# Mutations in a nanobody designed against ribosomal protein uL13

The target was the large ribosomal subunit protein uL13 from the DPANN group.

Target sequence: MEKKTIIMNAENSIVGRLASFAAKNALEGNQVVIINAEKAILTGSKQSALSRMKRKLDLRGKGNPRKGPKFSRMPDRVLRRAVRGMLPFTSRRGREALRRVMVFISVPAEFQGKELTKLPGAKVEKRKKYVELGEVCRLLGARW

Starting nanobody, numbered sequentially rather than by an antibody scheme: EVQLVESGGGLVQAGGSLRLSCVASGIPISLLFIAWYRQPPGNERDWVATIAEDAILYADSVKGRFTVSRDNAKNTLYLQMNSLEPEDTATYYCWDSIIDIWGQGTLVTVSS

The predicted pose of the binder on its target:
């Protein structure tokens, strides 16, 4: 079975669609690299997206006395969790697929100049509002 | 407190249809990356489908028979199950991948 490295540019790509494509390729046995994670987009107004994401992340990290892992506000970590949601992660197959997925902020040197995989439907030009994932993460306190 | 609550399970004959609901409370459903999972009696939990924003992905075993939809006004995720088979018998769960929470589950039994 042929194993490939699929390099995906998250810029101007809707998070859910990007995550679905990444998950499919990882399940097929490919290595998946997502670059420019901070430039992925969430549809909806900036204020709406910020409010909803802040509510989620603050709930897990603050109001619970448990000392379990805290969810990162970094865009690469948030995007990787979105990919996890598109995998059968409760199975060994899904967990191994997630290990094949690497997500980066900006473009790491080893991937500069490499051929990028075309993302179907990722650049849908709608008159709907959208906001970059990185912008939301920065407003929630992330720095990179 | 944040909860996901499934409902709509029950007994149905093979070939029948059933619609499950997953109601979110304490969190808007519109940003949730929610999956449906199922656990057949005595077996491991199986992934069924995931919705993230407008992207939907289905397990091969349910493609063409199951449909996921979302109603943001009701803060509810739906799983429409058609052409049900006895192999679809399971407890069905919804799960959010970002904050890692599970519902309590709803039992679906498909008789021959």
């Amino acid at each position: 079975m042929e194993k490939k490295t699929i390099i995906m540019n998250a810029e101007n790509s809707i998070v859910g669609r990007l995550a679905s494509f990444a998950a499919k390729n990882a399940l097929e046995g490919n290595q998946v690299v997502i670059i420019n994670a901070e430039k992925a987009i969430l549809t909806g107004s900036k204020q709406s997206a910020l409010s909803r994401m802040k509510r989620k992340l603050d709930l897990r990290g603050k109001g619970n006395p448990r000392k379990g892992p805290k969810f990162s506000r970094m865009p690469d970590r948030v995007l990787r969790r979105a990919v996890r949601g598109m995998l059968p992660f409760t199975s060994r197959r899904g967990r191994e697929a997630l290990r094949r997925v690497m997500v980066f902020i900006s473009v790491p040197a080893e991937f500069q100049g490499k051929e990028l995989t075309k993302l179907p439907g990722a650049k849908v030009e709608k008159r709907k509002k959208y906001v970059e994932l990185g912008e939301v993460c920065r407003l929630l306190g992330a720095r990179w | 407190e944040v909860q996901l609550v499934e409902s709509g399970g029950g007994l149905v004959q093979a070939g029948g249809s059933l619609r499950l609901s997953c109601v979110a409370s304490g969190i808007p459903i519109s940003l949730l990356f929610i999956a449906w999972y199922r656990q057949p009696p005595g077996n491991e939990r199986d992934w069924v489908a995931t919705i993230a924003e407008d992207a939907i992905l289905y397990a091969d075993s349910v493609k063409g028979r199951f449909t996921v939809s979302r109603d943001n006004a009701k803060n509810t995720l739906y799983l429409q199950m058609n052409s049900l088979e006895p192999e679809d018998t399971a407890t069905y769960y919804c799960w959010d991948s970002i904050i890692d929470i599970w519902g309590q589950g709803t039992l679906v039994t498909v008789s021959s």

All structures and binding outcomes were predicted from modelled complexes, not measured.

## I98L

The I98L mutant, altered in CDR3, came out behind the starting design in the prediction. Ile98 had rested against target Arg81 and hydrogen-bonded to it through the binder's backbone, whereas the mutant could not be placed reliably on the target. Leucine is similarly hydrophobic but branches further from the backbone, so side-chain shape probably mattered.

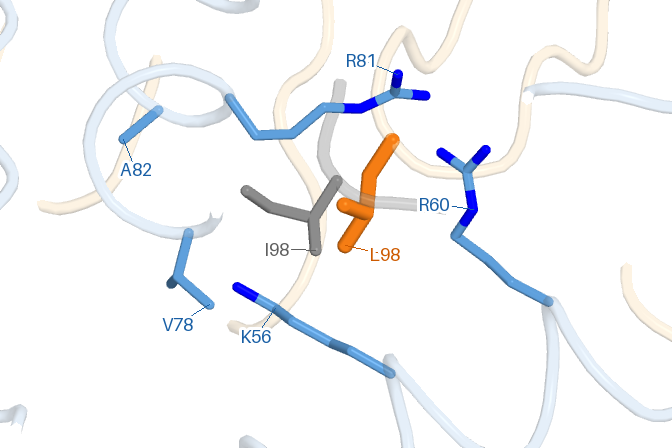
I98L near target Arg81 and Ala82, with the old side chain in gray, the new one in orange and target residues in blue. Here and below, any dashes link polar atoms that lie close in one sampled model; the text counts only contacts that most of the models share.

## F33M

Predicted binding was reduced by F33M in CDR1. The Phe33 ring had covered target Val15 and Ala82, and with methionine the model found no dependable binding arrangement. A flexible chain may have fitted this nonpolar patch less well than a rigid ring.

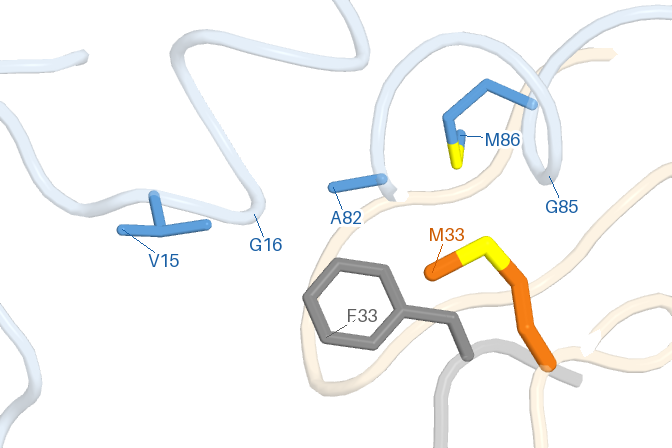
F33M with target Val15, Ala82 and Met86.

## S30D

S30D, also in CDR1, ranked better than the starting sequence and became the working design. Ser30 had only grazed target Arg52, and Asp30 made no lasting contact, although binder Leu57 now reached target Lys24. A negative charge may have suited the basic surroundings, but the direct contacts did not explain the gain.

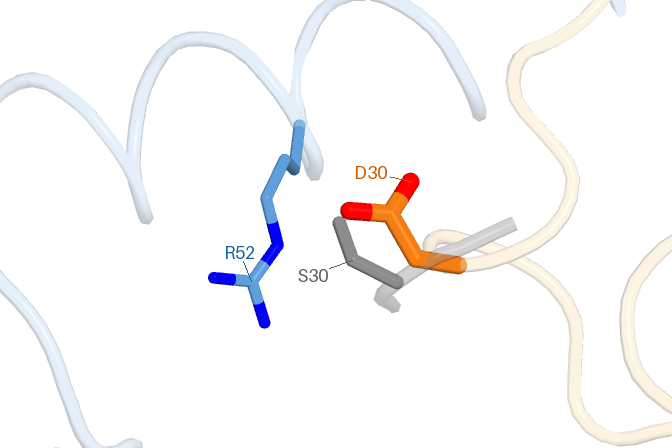
S30D beside target Arg52.

## D100E

Adding D100E in CDR3 left predicted binding essentially unchanged, and the mutation was not kept. In the working design, Asp100 formed a salt bridge with target Arg84. The longer glutamate bridged to Arg81 as well, while binder Leu57 lost touch with target Lys24. Either acidic side chain appeared adequate here.

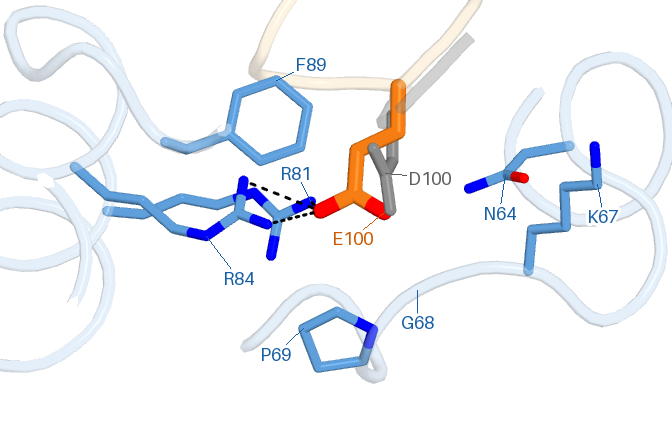
D100E with target Arg81, Arg84 and Phe89.

## E53I

The CDR2 mutant E53I ranked far worse than the working design. Glu53 had accepted a hydrogen bond from the backbone of target Gly16, and the mutant gave no trustworthy complex. An isoleucine side chain cannot form such a bond, which suggested that this polar contact helped to anchor the loop.

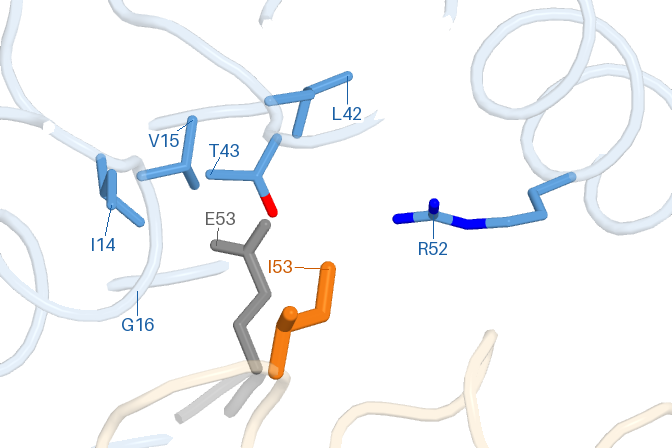
E53I laid onto the earlier design's pose, near target Ile14, Val15, Gly16 and Thr43.

## S97Q

With S97Q in CDR3, the nanobody was less likely to bind, by the model. The backbone of Ser97 had hydrogen-bonded to target Arg84, but the mutant's position on the target was uncertain. Glutamine offers the same backbone groups, so its larger side chain may simply have lacked room.

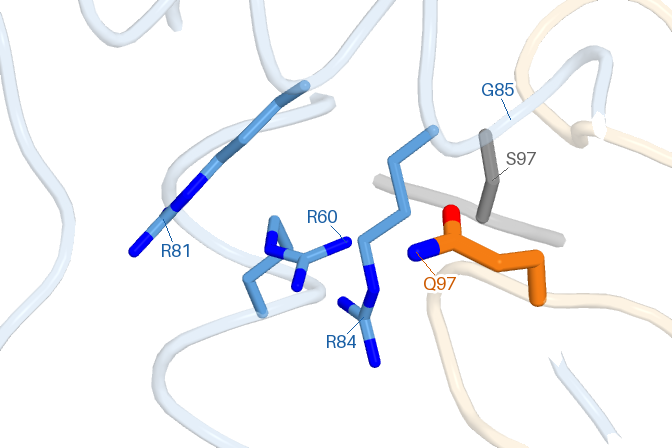
S97Q with target Arg81, Arg84 and Gly85.

## L57R

L57R in CDR2 came out far ahead in the prediction, making S30D/L57R the working design. Leu57 had lain against target Lys24 and Met86. Arg57 kept the Met86 contact, packed against Ser20 and added a hydrogen bond to the Met86 backbone. Arginine combines a long aliphatic stem with a hydrogen-bonding tip, and this pairing probably suited the site. Elsewhere, binder Glu53 gained contact with target Leu42, and binder Leu31 exchanged target Lys56 for Ala49.

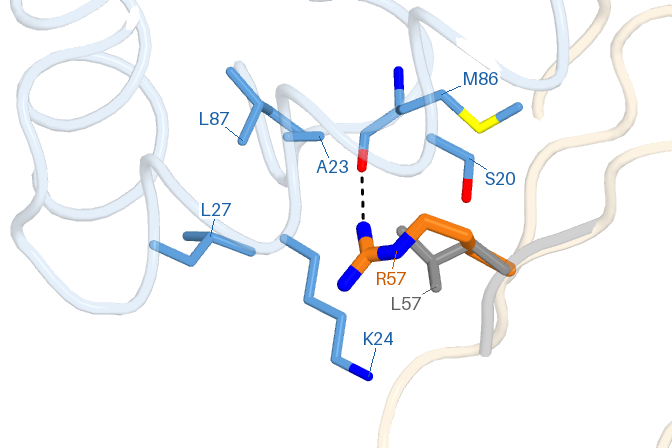
L57R with target Ser20, Lys24 and Met86.

## F33W

The CDR1 mutant F33W was inferior to the new working design by the score. Tryptophan still covered target Val15 and Ala82, and new contacts appeared at binder Ile27, Pro28 and Ser97. However, binder Glu53 lost its packing against target Leu42 and its bond to the Thr43 backbone. The larger ring may have displaced the neighbouring CDR2 loop.

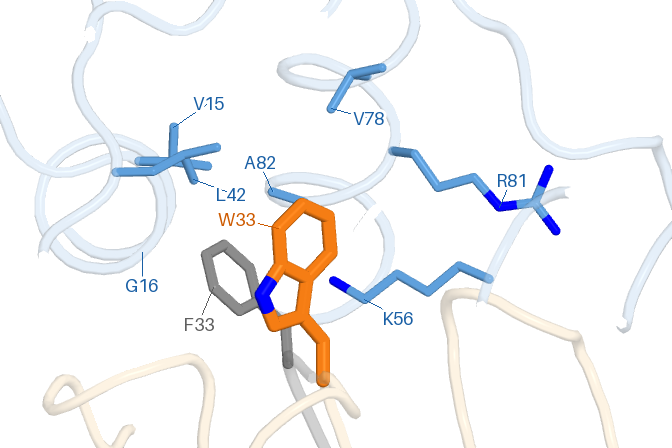
F33W with target Val15, Leu42 and Ala82.

## A52G

A52G, which removed a methyl group from CDR2, reduced predicted binding. Ala52 had brushed target Gly16 and Met86, and glycine kept only the faint Met86 contact. Binder Ile27 and Pro28 gained contacts, but Phe33 lost its packing against target Val15 and Glu53 its bond to that residue's backbone. The flexibility of glycine may have loosened this region.

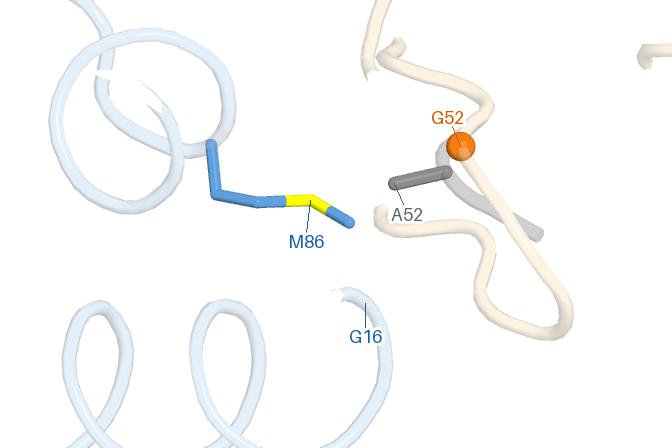
A52G beside target Gly16 and Met86.

## R57T

The R57T mutant fell behind the working design in the prediction. Threonine at this CDR2 position scarcely reached target Ser20 and Met86, and the hydrogen bond to the Met86 backbone disappeared. Binder Tyr37 also lost its bond to the backbone of target Leu87. Taken with the leucine result, this suggested that the site rewarded reach and polarity together.

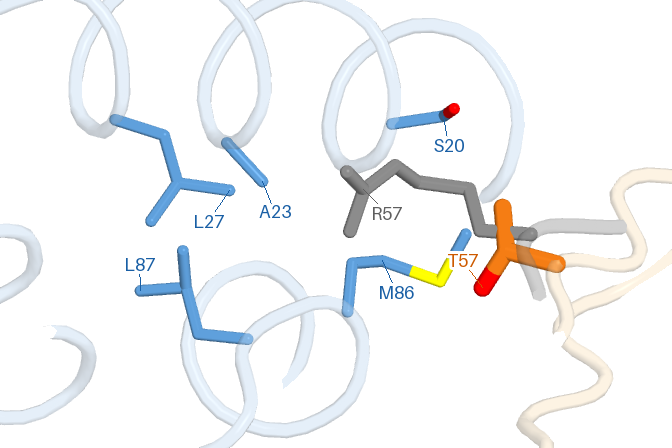
R57T with target Ser20, Met86 and Leu87.

## F33M on the S30D/L57R background

Introduced into S30D/L57R, F33M ranked worse than the working design. Methionine kept the ring's contact with target Ala82 but lay against Gly85 and Met86 instead of Val15. Binder Glu53 lost its bonds to the backbone of target Val15 and Thr43, along with its packing against Leu42. Both replacements for Phe33 thus disturbed Glu53, hinting that the two positions were coupled.

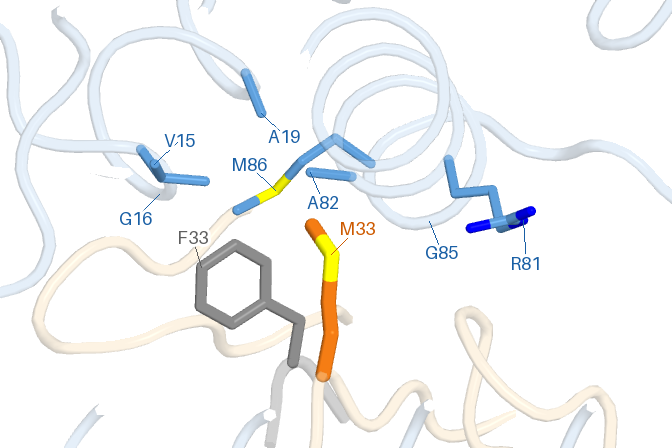
F33M with target Val15, Ala82, Gly85 and Met86.

## D54M

D54M in CDR2 ranked about level with the working design and was not carried forward. The salt bridge from Asp54 to target Arg17 gave way to packing against Ile14 and Arg17, with a hydrogen bond from the binder's backbone to Arg17. Binder Pro28 gained contacts, while Glu53 lost its bonds to target Val15 and Gly16. The gains and losses apparently cancelled.

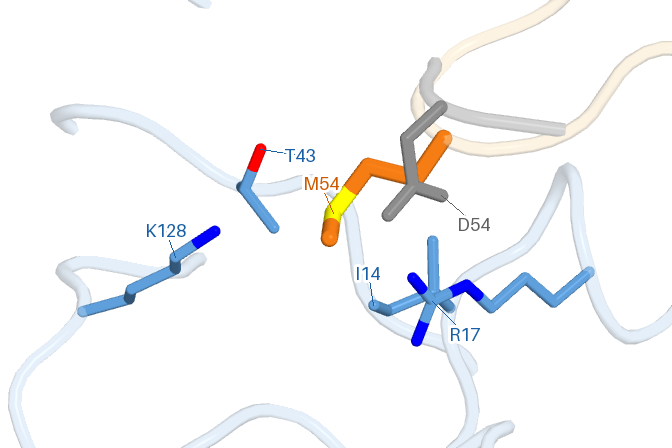
D54M with target Ile14 and Arg17.

## D54S

By the model, D54S made the nanobody less likely to bind. Serine replaced the salt bridge to target Arg17 with a hydrogen bond, and binder Glu53 no longer rested against target Ile14 and Leu42. Being small and neutral, serine probably offered too little packing to offset the lost charge.

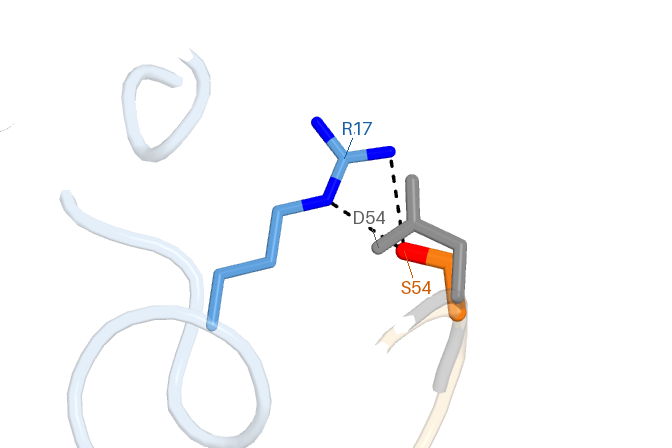
D54S beside target Arg17.

## D54E

Predicted binding was also reduced by D54E. Glutamate preserved the salt bridge to target Arg17 and added another to Lys128, but binder Glu53 lost contact with target Ile14. The contacts did not clearly explain the result, and length alone was an unlikely cause because methionine had been tolerated.

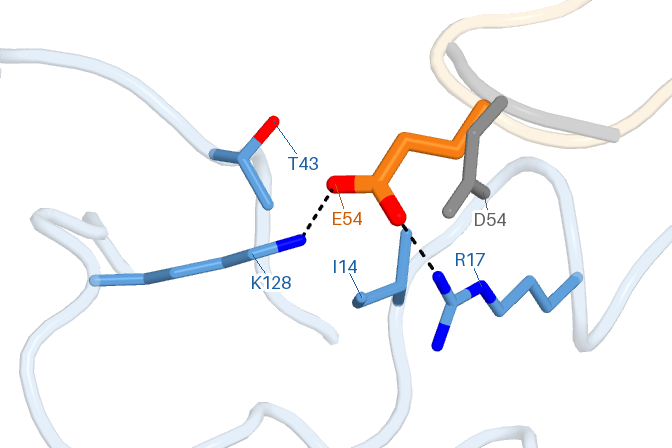
D54E with target Ile14, Arg17 and Lys128.

## D100R

The charge reversal D100R in CDR3 came out far behind in the prediction. Where Asp100 had paired with target Arg84, arginine placed a positive charge close to it and leaned on target Pro69. Contacts shifted elsewhere too, with binder Phe33 leaving target Val15 and binder Tyr37 losing its bond to target Leu87. Since glutamate had been accepted here, the switch from attraction to repulsion was the likely cause.

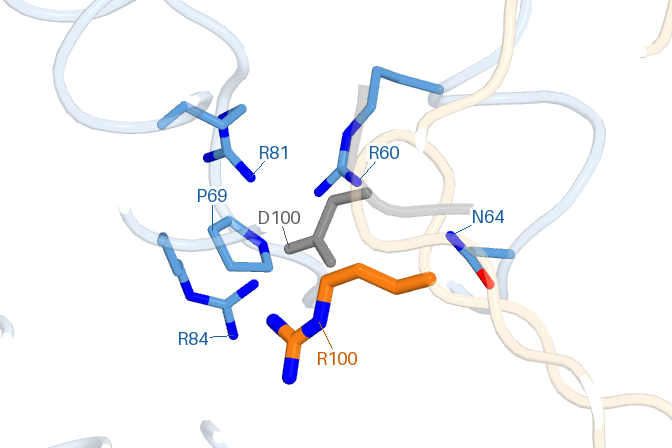
D100R with target Pro69, Arg81 and Arg84.

## I27D

I27D in CDR1 improved predicted binding, and the working design became I27D/S30D/L57R. Ile27 had made a hydrophobic contact with target Met53, whereas aspartate lay against Arg55 and formed a salt bridge with it. Binder Ala52 also settled against target Gly16 in place of binder Ala55. Charge pairing with the basic helix bearing Arg55 plausibly accounted for the gain.

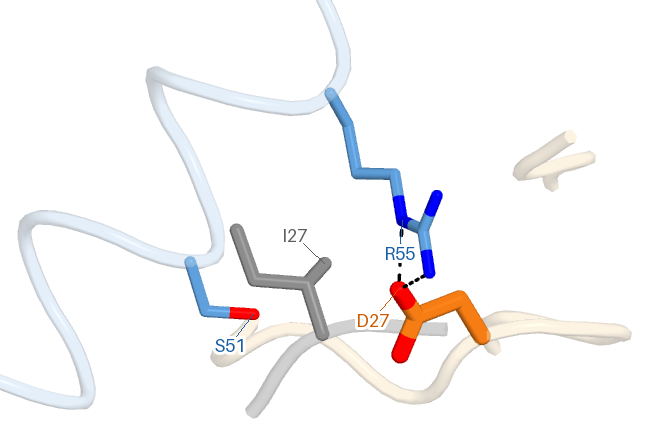
I27D near target Ser51 and Arg55, with the old binder laid onto the new pose.

## L32V

L32V in CDR1 made no appreciable difference to predicted binding and was not retained. Leu32 had only skimmed target Thr43 and Arg52, and valine stayed in marginal contact with Arg52. Binder Ile98 gained contact with target Lys56. Position 32 seemed too lightly engaged for this conservative mutation to matter.

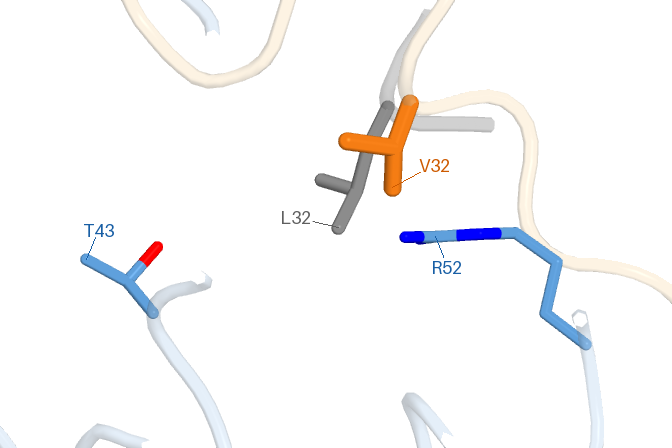
L32V beside target Thr43 and Arg52.

## S97A

The CDR3 mutant S97A was comparable to the working design by the score, so serine stayed. In this background, both residues made only glancing contact with target Arg81, Arg84 and Gly85, and new packing at binder Ile29 and Ala52 brought no evident benefit. Alongside S97Q, this suggested that small size mattered more than the hydroxyl group.

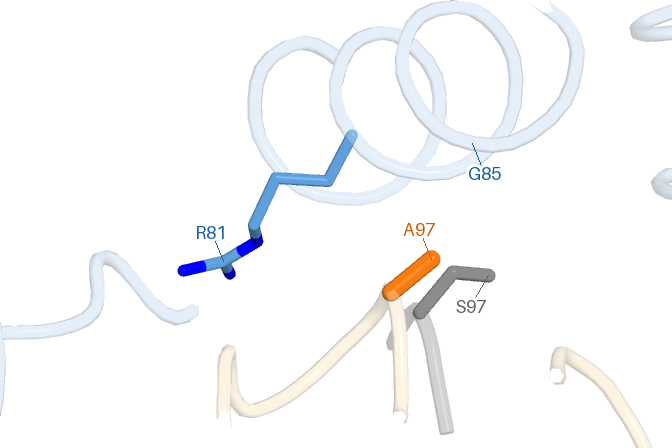
S97A beside target Arg81 and Gly85.

## I27D/S30D/L57R

The best design overall was I27D/S30D/L57R, which ranked far better than the starting nanobody and had a confidently modelled interface.

Final sequence: EVQLVESGGGLVQAGGSLRLSCVASGDPIDLLFIAWYRQPPGNERDWVATIAEDAIRYADSVKGRFTVSRDNAKNTLYLQMNSLEPEDTATYYCWDSIIDIWGQGTLVTVSS

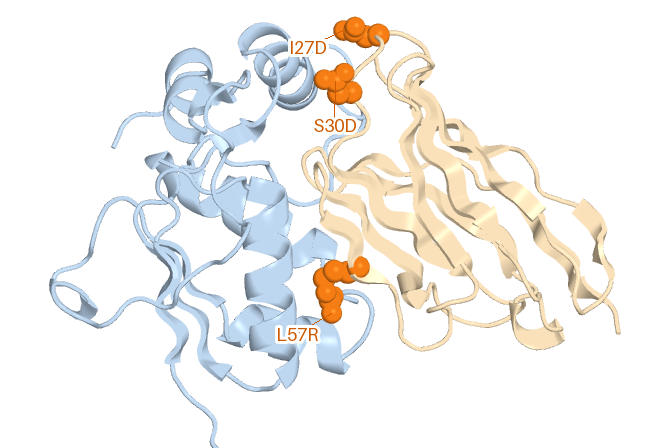
The final complex, with the target in pale blue, the binder in pale orange and the I27D/S30D/L57R side chains as orange spheres.

The predictions favored acidic binder residues facing the target's arginines: Asp27 at Arg55, Asp54 at Arg17, and aspartate or glutamate at position 100 against Arg84. Binder Asp30, which hydrogen-bonded to target Ser48 in the final model, was also preferred. So were side chains able to bond with the target's backbone, notably Glu53 at target Val15, Gly16 and Thr43, and Arg57 at target Met86.

For packing, the models preferred binder Phe33 over target Val15, Leu42 and Ala82, and binder Ile98 against target Arg81 and Ala82. They favored alanine at binder position 52 and serine or alanine at 97. Binder Tyr37, Arg45, Trp47, Thr50, Trp95 and Trp102 lined the target segment from Arg84 to Thr90, although none was mutated.

The predictions weighed most heavily against isoleucine at binder position 53 and arginine at 100. They also disfavored methionine or tryptophan at 33, glycine at 52, serine or glutamate at 54, threonine at 57, glutamine at 97 and leucine at 98. An extra salt bridge did not by itself improve predicted binding, and several mutants that fell behind had disturbed the contacts of Glu53.